# An antibody Fv against a bacterial DUF1844 domain-containing protein

The starting design is an antibody Fv that sits across a helical face and a neighbouring loop of a bacterial DUF1844 domain-containing protein.

Target: MSKNEALMDFSNIVLSYAVNATIHLGLTPDPANGQISRDLNRSKDLIDILDVLKTKTQGNLSDDEEKVLSETLSNLKMLYVKAVSPKEDAETKKSPKKDKKATKKD

Starting design: VH: QVQLVQSGAEVKKPGASVKVSCKAFGYTFNLYNIHWVRQAPGQGLEWVGWILTFLGIANYAQKFQGRVTMTRDTSISTAYMELSRLRSDDTAVYYCARDDLVIPGGRIWGQGTMVTVSS VL: DIQMTQSPSSVSASVGDRVTIACRASESVSNRLNWYQQRPGKAPQLLIYAADELQSGVPSRFSGSGSGTDFTLTINSLQPEDFATYYCQQTARLPPTFGGGTKLEIK

Co-folded model of the target and the binder:
Amino acid sequence: MSKNEALMDFSNIVLSYAVNATIHLGLTPDPANGQISRDLNRSKDLIDILDVLKTKTQGNLSDDEEKVLSETLSNLKMLYVKAVSPKEDAETKKSPKKDKKATKKD
Amino acid sequence: QVQLVQSGAEVKKPGASVKVSCKAFGYTFNLYNIHWVRQAPGQGLEWVGWILTFLGIANYAQKFQGRVTMTRDTSISTAYMELSRLRSDDTAVYYCARDDLVIPGGRIWGQGTMVTVSS
Amino acid sequence: DIQMTQSPSSVSASVGDRVTIACRASESVSNRLNWYQQRPGKAPQLLIYAADELQSGVPSRFSGSGSGTDFTLTINSLQPEDFATYYCQQTARLPPTFGGGTKLEIK
């Protein structure tokens, strides 16, 4: 299989969605403007799309494709949970009385 | 304990390459980015780049584009920075640092790796 | 790149003094600004993130303020361990640039 065909395969589709999800998690800069920001609703939407893909392709993926999808989805879900759960970062945020004021943007 | 442990000091000649390692302990490596920051003797901090550890995607400061490569091996929780075509002004301490998901930047820092480039 | 300018470049002060350090960005970075302390021969340590949020384990005599382009680190009642170099860093845009540093020296 040529290298150009690999760019259009299922694993590359999964990784494209994963990159987009990491942009909205604030882990990767937005390629349009270099900004580092979060949109947790958008990141959740992208992860949910990958979850649907996992369900709809069950039994129809190669071993490599299944590995890429499962590992990517597992990592993104863990990153999302960490992003929405400030108490999970408590080791680094030792100001418990003031953390509630994080109602600012993001 | 959460910590980052870097490889030892390096002495290189101009034109050579150096590869610095940064091994993570005490946390889930794939859930955080690793930054690389350098500091020339007596100078301030300079951001070199970062790597998104679970996807292996890196972003570099413009001045290092084409000379730096950042990689990782998730099976051993280790990040790498390789700088090629070394010059004497690349002499610096190179730090790795783990960011916090909320804000990019270094919360946990490695001990630093001195890279000396001299004839 | 967003340029970060710190002032002063150095300051002499005594234990118990109140010190302020300024950081100015060449364009707005909202509240996306970190402060670091670096003691001689050591790696930097995070003090403040998001302009005014204290990192876990940092004494309350440290505080940060500002938004947009102008930011201040304040140290109330200096202690002997506070004599170090301080750096600001914007984290709003790639590359996340540092200020030039402010060396705080004992008088």
């Amino acid at each position: 299989m040529s290298k150009n065909e690999a760019l259009m395969d299922f694993s590359n589709i999964v990784l494209s969605y994963a990159v987009n999800a990491t942009i909205h998690l604030g882990l990767t800069p937005d390629p349009a403007n270099g900004q580092i920001s979060r949109d947790l609703n958008r990141s959740k939407d992208l992860i949910d799309i990958l979850d649907v893909l996992k369900t709809k392709t069950q039994g129809n993926l190669s071993d490599d494709e299944e590995k890429v999808l499962s590992e990517t989805l597992s990592n993104l879900k863990m990153l999302y949970v960490k992003a929405v759960s400030p108490k999970e970062d408590a080791e680094t945020k030792k100001s418990p009385k003031k953390d509630k004021k994080a109602t600012k943007k993001d | 304990q959460v910590q980052l442990v870097q490889s030892g000091a390096e002495v290189k000649k101009p034109g050579a390459s150096v590869k610095v390692s940064c091994k993570a302990f005490g946390y889930t490596f794939n859930l955080y980015n690793i930054h690389w920051v350098r500091q020339a003797p007596g100078q301030g901090l300079e951001w070199v780049g970062w790597i998104l550890t679970f996807l292996g995607i890196a972003n570099y400061a413009q001045k290092f584009q084409g000379r730096v490569t950042m990689t990782r091996d998730t099976s051993i929780s280790t990040a790498y920075m390789e700088l090629s075509r070394l010059r004497s002004d690349d002499t610096a301490v190179y730090y790795c640092a783990r960011d916090d998901l909320v804000i990019p930047g270094g919360r946990i820092w490695g001990q630093g790796t001195m890279v000396t480039v001299s004839s | 790149d967003i340029q970060m300018t710190q002032s002063p470049s150095s300051v002499s002060a005594s234990v118990g003094d109140r010190v302020t350090i300024a950081c100015r960005a060449s364009e707005s970075v909202s509240n996306r600004l970190n402060w670091y302390q670096q003691r001689p021969g050591k790696a930097p340590q995070l003090l403040i993130y998001a302009a005014d949020e204290l990192q876990s384990g940092v004494p309350s005599r440290f505080s940060g303020s500002g938004s947009g382009t102008d930011f201040t680190l304040t140290i109330n009642s200096l202690q002997p361990e506070d004599f170090a170099t301080y750096y600001c860093q914007q984290t709003a845009r790639l590359p996340p640039t540092f200020g030039g540093g402010t060396k705080l020296e004992i008088k």

The prefixes H: and L: mark the binder's heavy and light chains, and target residues have no prefix. Numbering is sequential along each chain. All structures and binding changes here come from a model's predictions, not from measurement.

On the helices, H:F54 lies among T22, T72, N75, L76 and L79, flanked by H:L31, H:L52 and H:L55, while H:Y32 hydrogen-bonds to K82. Along the loop, H:N33 bonds to the backbone of L27, and the light chain bonds to the backbone of G34 and I36.

## Step 1: H:N30→L / H:Y32→R

Leucine replaces H:N30, which grazes N75, and arginine replaces H:Y32, which rests on K82 and hydrogen-bonds to it. Predicted affinity is far lower than for the starting design. No reliable pose emerges, but placing arginine beside K82 plausibly trades a favorable contact for charge repulsion.

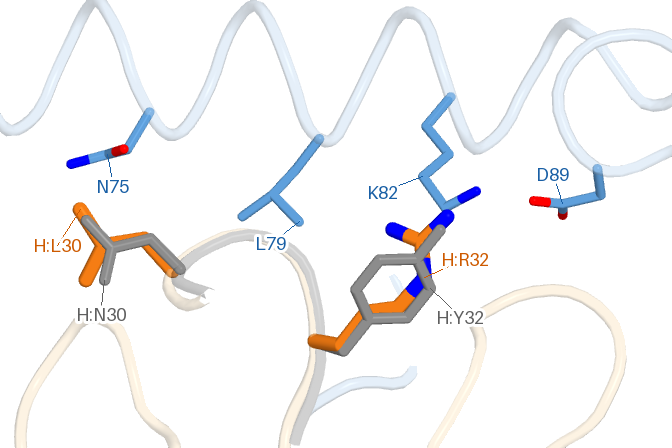
H:N30→L / H:Y32→R overlaid on the earlier pose, with old side chains in gray, new ones in orange, and target residues N75, L79, K82 and D89 in blue. Here and below, any dashes link polar atoms that lie close in one sampled model; a bond that most other predictions lack is treated as absent in the text.

## Step 2: H:Y32→F / H:N59→Q

H:Y32, the partner of K82, loses its hydroxyl, and H:N59, which lies against P29, grows by one carbon. The pair is predicted to be severely damaging. The model cannot place the Fv with confidence, so a lost hydrogen bond and a poorer fit at P29 both remain possible causes.

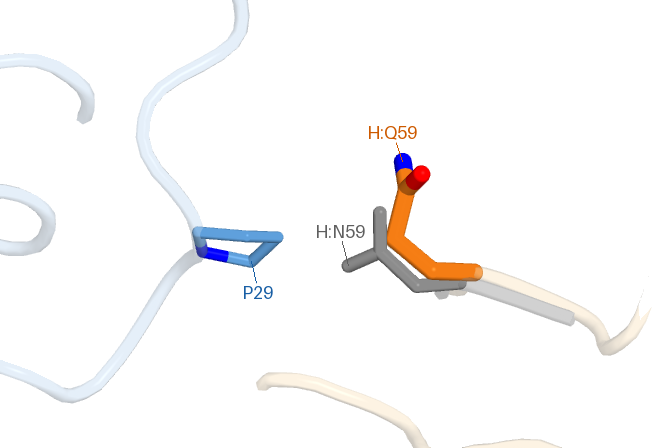
H:N59→Q beside P29, overlaid on the earlier pose.

## Step 3: H:F54→Q / H:L55→I

Glutamine takes the place of the H:F54 ring between the helices, and isoleucine replaces H:L55, which covers A18 and V19. Together they are predicted to destabilize the complex greatly. The resulting pose is uncertain. A flexible amide is probably a poor match for L76 and L79, though isoleucine's different branching may also contribute.

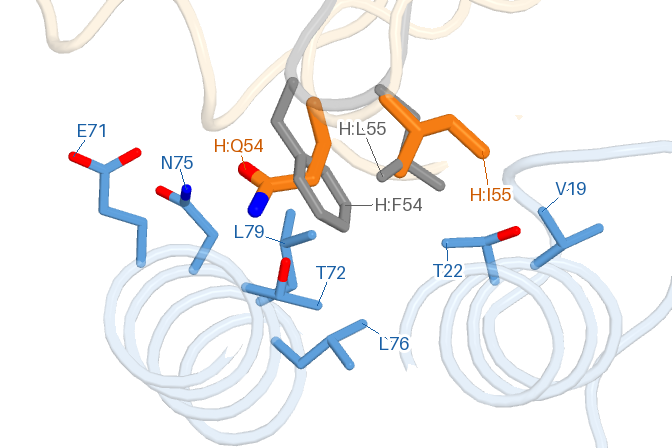
H:F54→Q / H:L55→I overlaid on the earlier pose, near V19, T22, L76 and L79.

## Step 4: H:Y32→F / H:V102→I

Phenylalanine again replaces the tyrosine on K82, this time with isoleucine for H:V102, which only brushes R38. Predicted affinity is lower, and the variant has no dependable pose. Two losses sharing H:Y32→F suggest that the hydroxyl is useful in the starting design, although neither tests it alone.

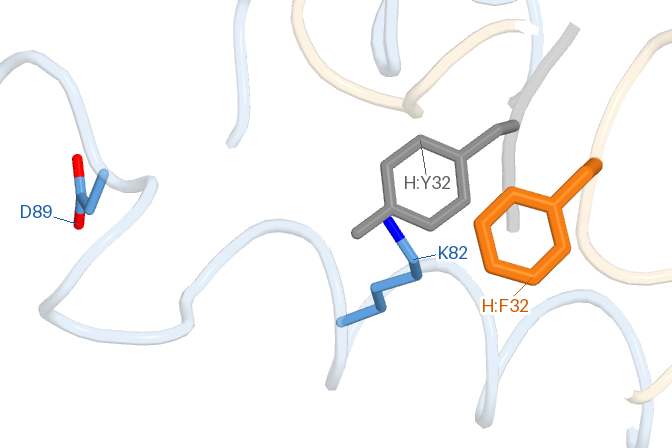
H:Y32→F with K82 and D89.

## Step 5: H:N33→Y / L:R93→Y

Tyrosines replace H:N33, which bonds to the L27 backbone, and L:R93, which leans on G34. The change is predicted to be highly damaging. The contacts cannot be read reliably, but bulky rings may prevent the close approach needed for hydrogen bonds to the loop's backbone.

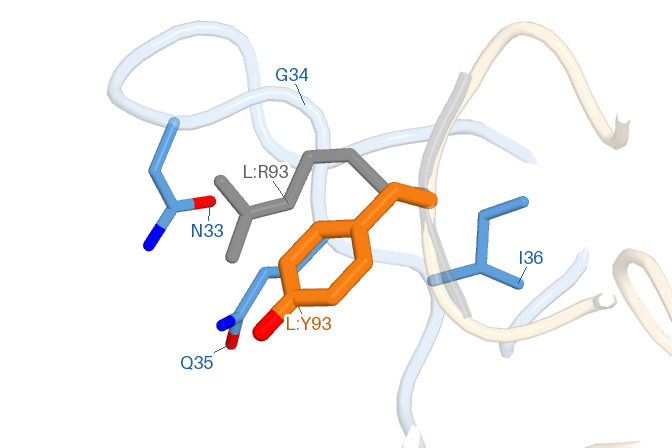
L:R93→Y overlaid on the earlier pose, beside target residues N33, G34, Q35 and I36.

## Step 6: H:N30→G / H:V102→L

H:N30 becomes glycine and H:V102 becomes leucine. The old residues make only glancing contact, with N75 and R38 respectively. Predicted affinity is much lower, so the starting design remains the current lead. No convincing pose is found, and such light contacts do not explain so large a loss.

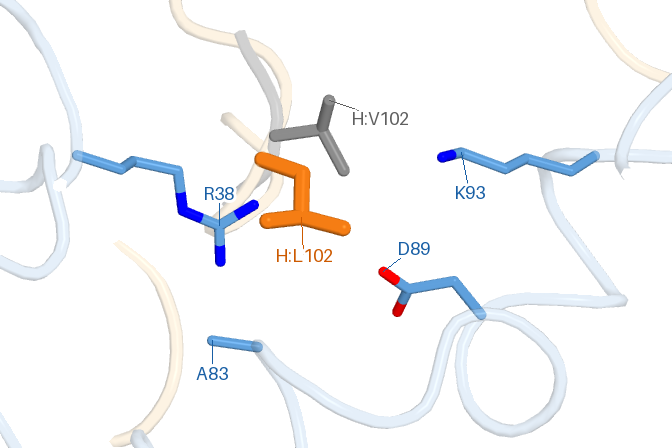
H:V102→L overlaid on the earlier pose, near R38, A83, D89 and K93.

## Step 7: H:N30→T / H:W50→S

Threonine replaces H:N30 at the edge of N75, and serine replaces H:W50, whose ring covers T28, P29 and I36. The pair is predicted to be advantageous and becomes the current lead.

H:T30 hydrogen-bonds to N75 through both its backbone and its side chain. H:S50 makes no lasting contact, but L:L94 now reaches I36. The bonds to N75 are the likeliest benefit, although the two substitutions are not tested separately.

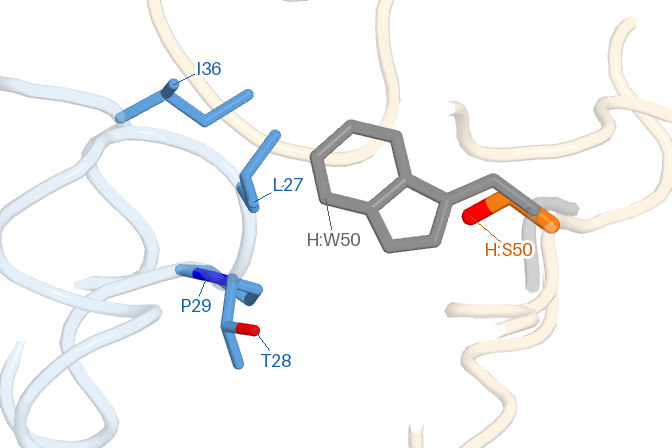
H:W50→S with L27, T28, P29 and I36.

## Step 8: H:V102→T / L:R32→K

H:V102, which rests on P86 in the current lead, becomes threonine. L:R32, bonded to the I36 backbone, becomes lysine. Predicted affinity is higher, and both substitutions are carried forward.

H:T102 skims R38, K82 and E88, while L:K32 has no steady partner in this model. A hydroxyl may suit those charged surroundings better than a methyl group, but the contacts give no clear explanation.

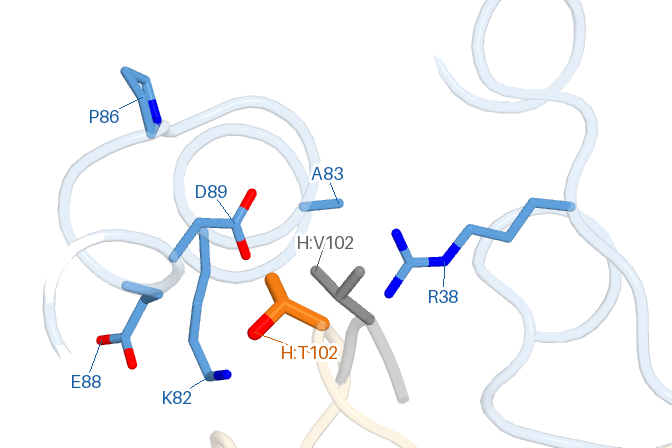
H:V102→T among R38, K82, P86 and E88.

## Step 9: H:F54→Y / L:E53→A

H:F54 gains a hydroxyl at its site between the helices, and alanine replaces L:E53, which lightly touches K93 and K104. This is predicted to destabilize the complex sharply.

H:Y54 bonds to T72 and still meets N75 and L76, but no longer packs against T22 or L79. The Fv shifts, and H:T30 loses both bonds to N75. Accommodating the hydroxyl probably unseats the ring, though removing an acid near two lysines may add to the cost.

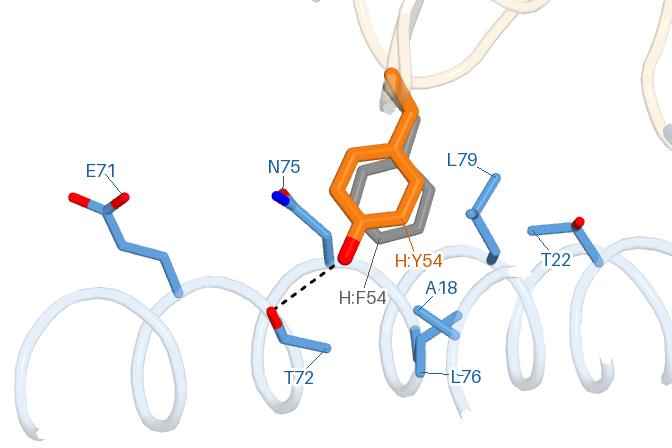
H:F54→Y among T22, T72, N75, L76 and L79.

## Step 10: H:L101→G / L:L94→I

Glycine replaces H:L101, which contacts L27, R38, L79, K82 and A83 and bonds to R38 through its backbone. Isoleucine replaces L:L94, which touches P29 and I36 and shares a backbone bond with G34. The pair is predicted to stabilize the complex and joins the current lead.

The pose shifts, leaving H:G101 in faint contact and taking H:L52 off L27, while the H:D100 backbone gains a bond to K82. L:I94 lies against P29 and G34 and keeps its backbone bond. Glycine may let the heavy chain's third loop settle in a way that repays the lost packing.

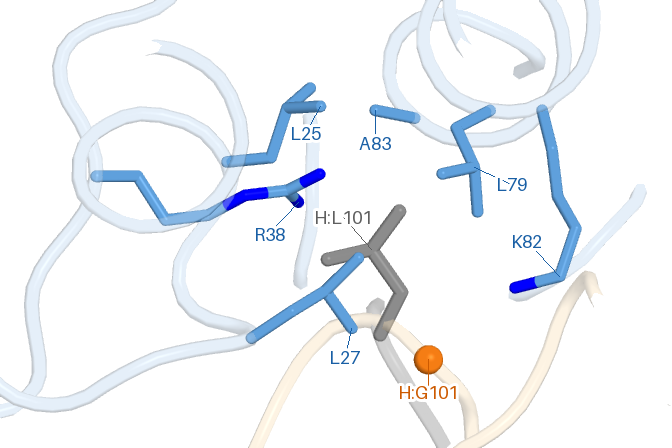
H:L101→G with L25, L27, R38, L79, K82 and A83.

## Step 11: H:S50→W / H:D99→N

Tryptophan returns in place of H:S50, and H:D99 becomes asparagine. Neither old residue holds a contact with the target. Predicted affinity is about the same, and the current lead stands.

H:W50 again covers T28, P29 and I36, H:N99 stays out of contact, and the bond from H:D100 to K82 disappears. Gains and losses may cancel, or the tryptophan may simply add little.

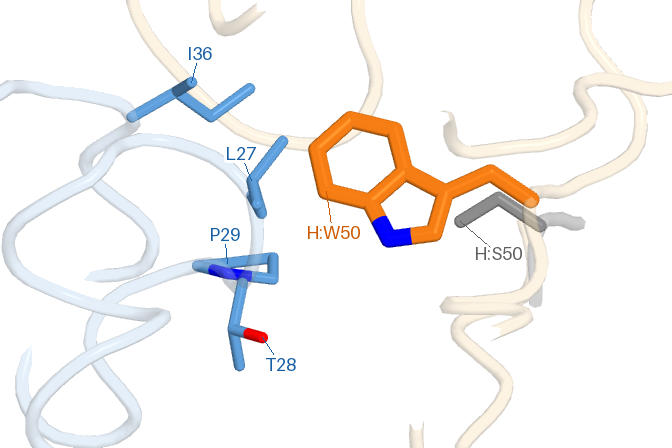
H:S50→W beside L27, T28, P29 and I36.

## Step 12: H:L31→N / H:F54→H

Asparagine replaces H:L31, which lies on M78 and L79, and histidine replaces H:F54 in the adjoining site. The variant has far lower predicted affinity and no trustworthy pose. Both substitutions bring polar groups to a largely nonpolar patch, where they would probably shed water without finding good partners.

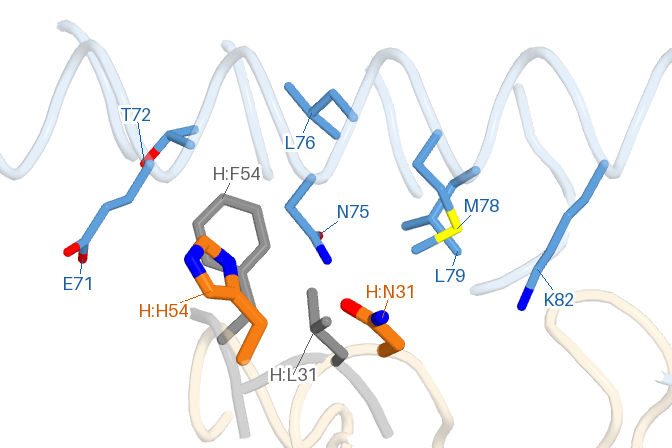
H:L31→N / H:F54→H near T72, N75, L76, M78 and L79.

## Step 13: H:N59→L / H:P104→Q

H:N59, against P29, becomes leucine, and H:P104, which has no regular target contact, becomes glutamine. The combination is predicted to be damaging.

H:L59 still meets P29, while H:Q104 bonds to the L27 backbone and touches I36. L:I94 shifts its packing from G34 to I36, and L:K32 loses a bond to the I36 backbone that it makes in the current lead. The new contacts seem to disturb the light chain's hold, and proline's rigidity may also be missed.

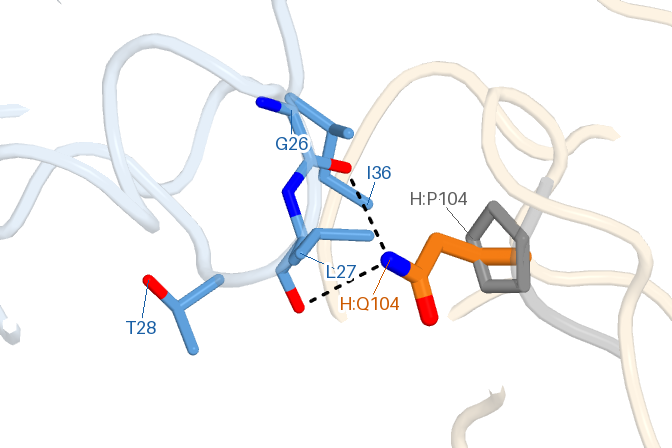
H:P104→Q with G26, L27, T28 and I36.

## Step 14: H:G101→E / L:A50→K

Glutamate replaces H:G101, which grazes L25, L27, R38 and K82, and lysine replaces L:A50, which has no consistent partner. The pair is predicted to be tolerated, with no clear gain, and is not kept.

In a shifted pose, H:E101 forms a salt bridge with K87 and H:I103 reaches I36, while L:K50 remains unengaged. The bridge may do little more than repay the cost of desolvating its charges.

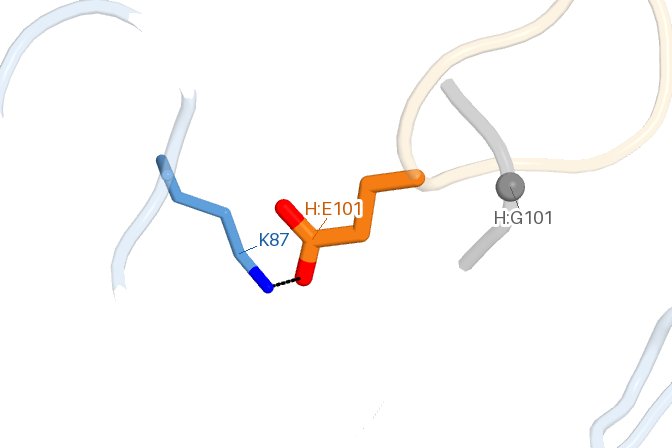
H:G101→E beside K87, with the old binder overlaid on the new pose.

## Step 15: H:I103→K / L:N31→Q

H:I103 becomes lysine and L:N31 becomes glutamine. Neither touches the target steadily in the current lead. Predicted affinity is essentially unchanged, so neither is carried forward.

H:K103 bonds to the S85 backbone and H:L52 regains L27, while L:Q31 finds no partner. A hydrogen bond from a long, flexible side chain is probably worth little here.

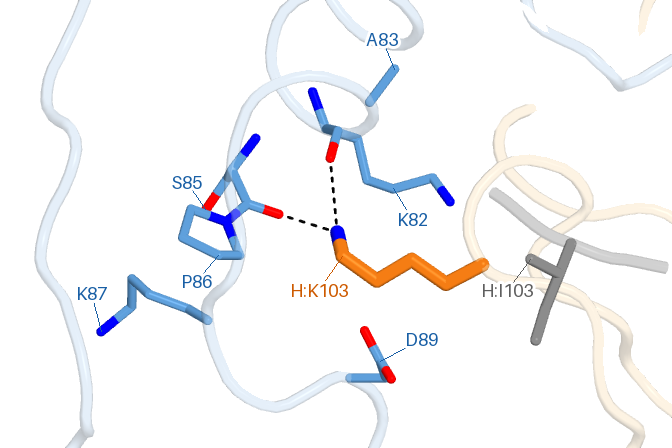
H:I103→K near K82, S85, P86 and K87, with the old binder overlaid on the new pose.

## Step 16: H:R107→S / L:P96→L

Serine replaces H:R107, which forms a salt bridge with D89 in the current lead, and leucine replaces L:P96, which makes no stable contact. Predicted affinity is higher, and both are kept.

H:S107 gives up the bridge, but L:L96 packs against I36, and the framework residue L:Y49 now rests on K87. The added packing plausibly outweighs the lost charge pair, though neither substitution can be credited alone.

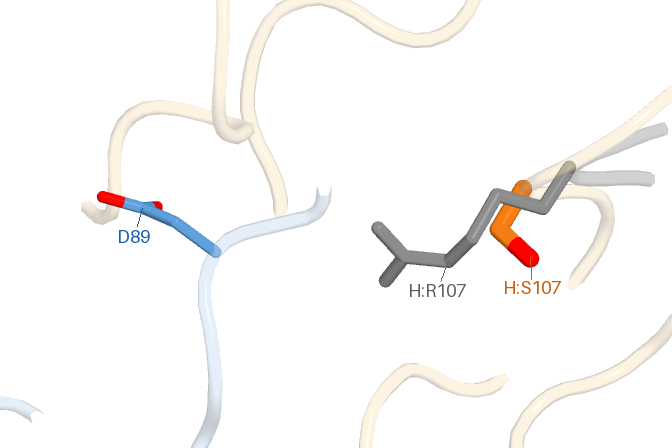
H:R107→S with D89.

## The final design and what the target favors

The best design carries H:N30→T / H:W50→S / H:L101→G / H:V102→T / H:R107→S / L:R32→K / L:L94→I / L:P96→L. Its predicted affinity is far higher than that of the starting design, and its interface is modelled with confidence.

Final design: VH: QVQLVQSGAEVKKPGASVKVSCKAFGYTFTLYNIHWVRQAPGQGLEWVGSILTFLGIANYAQKFQGRVTMTRDTSISTAYMELSRLRSDDTAVYYCARDDGTIPGGSIWGQGTMVTVSS VL: DIQMTQSPSSVSASVGDRVTIACRASESVSNKLNWYQQRPGKAPQLLIYAADELQSGVPSRFSGSGSGTDFTLTINSLQPEDFATYYCQQTARIPLTFGGGTKLEIK

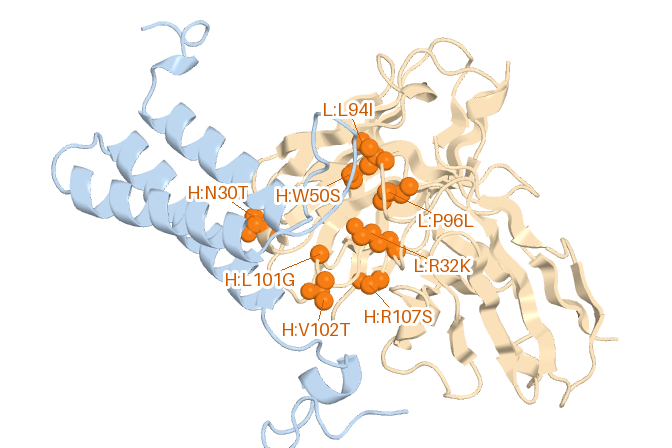
The whole final complex, with the target in pale blue, the binder in pale orange, and side chains that differ from the start as orange spheres.

On the helices, the predictions favor phenylalanine at H:54, surrounded by leucines at H:31, H:52 and H:55. At the rim of this nonpolar patch, H:T30 bonds to N75 and H:Y32 lies against K82.

Along the target's loop, they favor hydrogen bonds to the backbone: H:N33 to L27, L:I94 to G34, and L:K32 and L:A92 to I36. Aliphatic side chains at L:94 and L:96 cover P29 and I36. Small residues suffice at H:50, H:101 and H:107, and the backbones of H:D100 and H:G101 engage K82 and R38.

Because the substitutions come in pairs, advice on single positions is an inference. The predictions argue most strongly against a more polar side chain at H:54, and also against replacing H:Y32 or crowding the loop with rings at H:33 and L:93. Added charged contacts around S85 and K87 bring no clear predicted gain.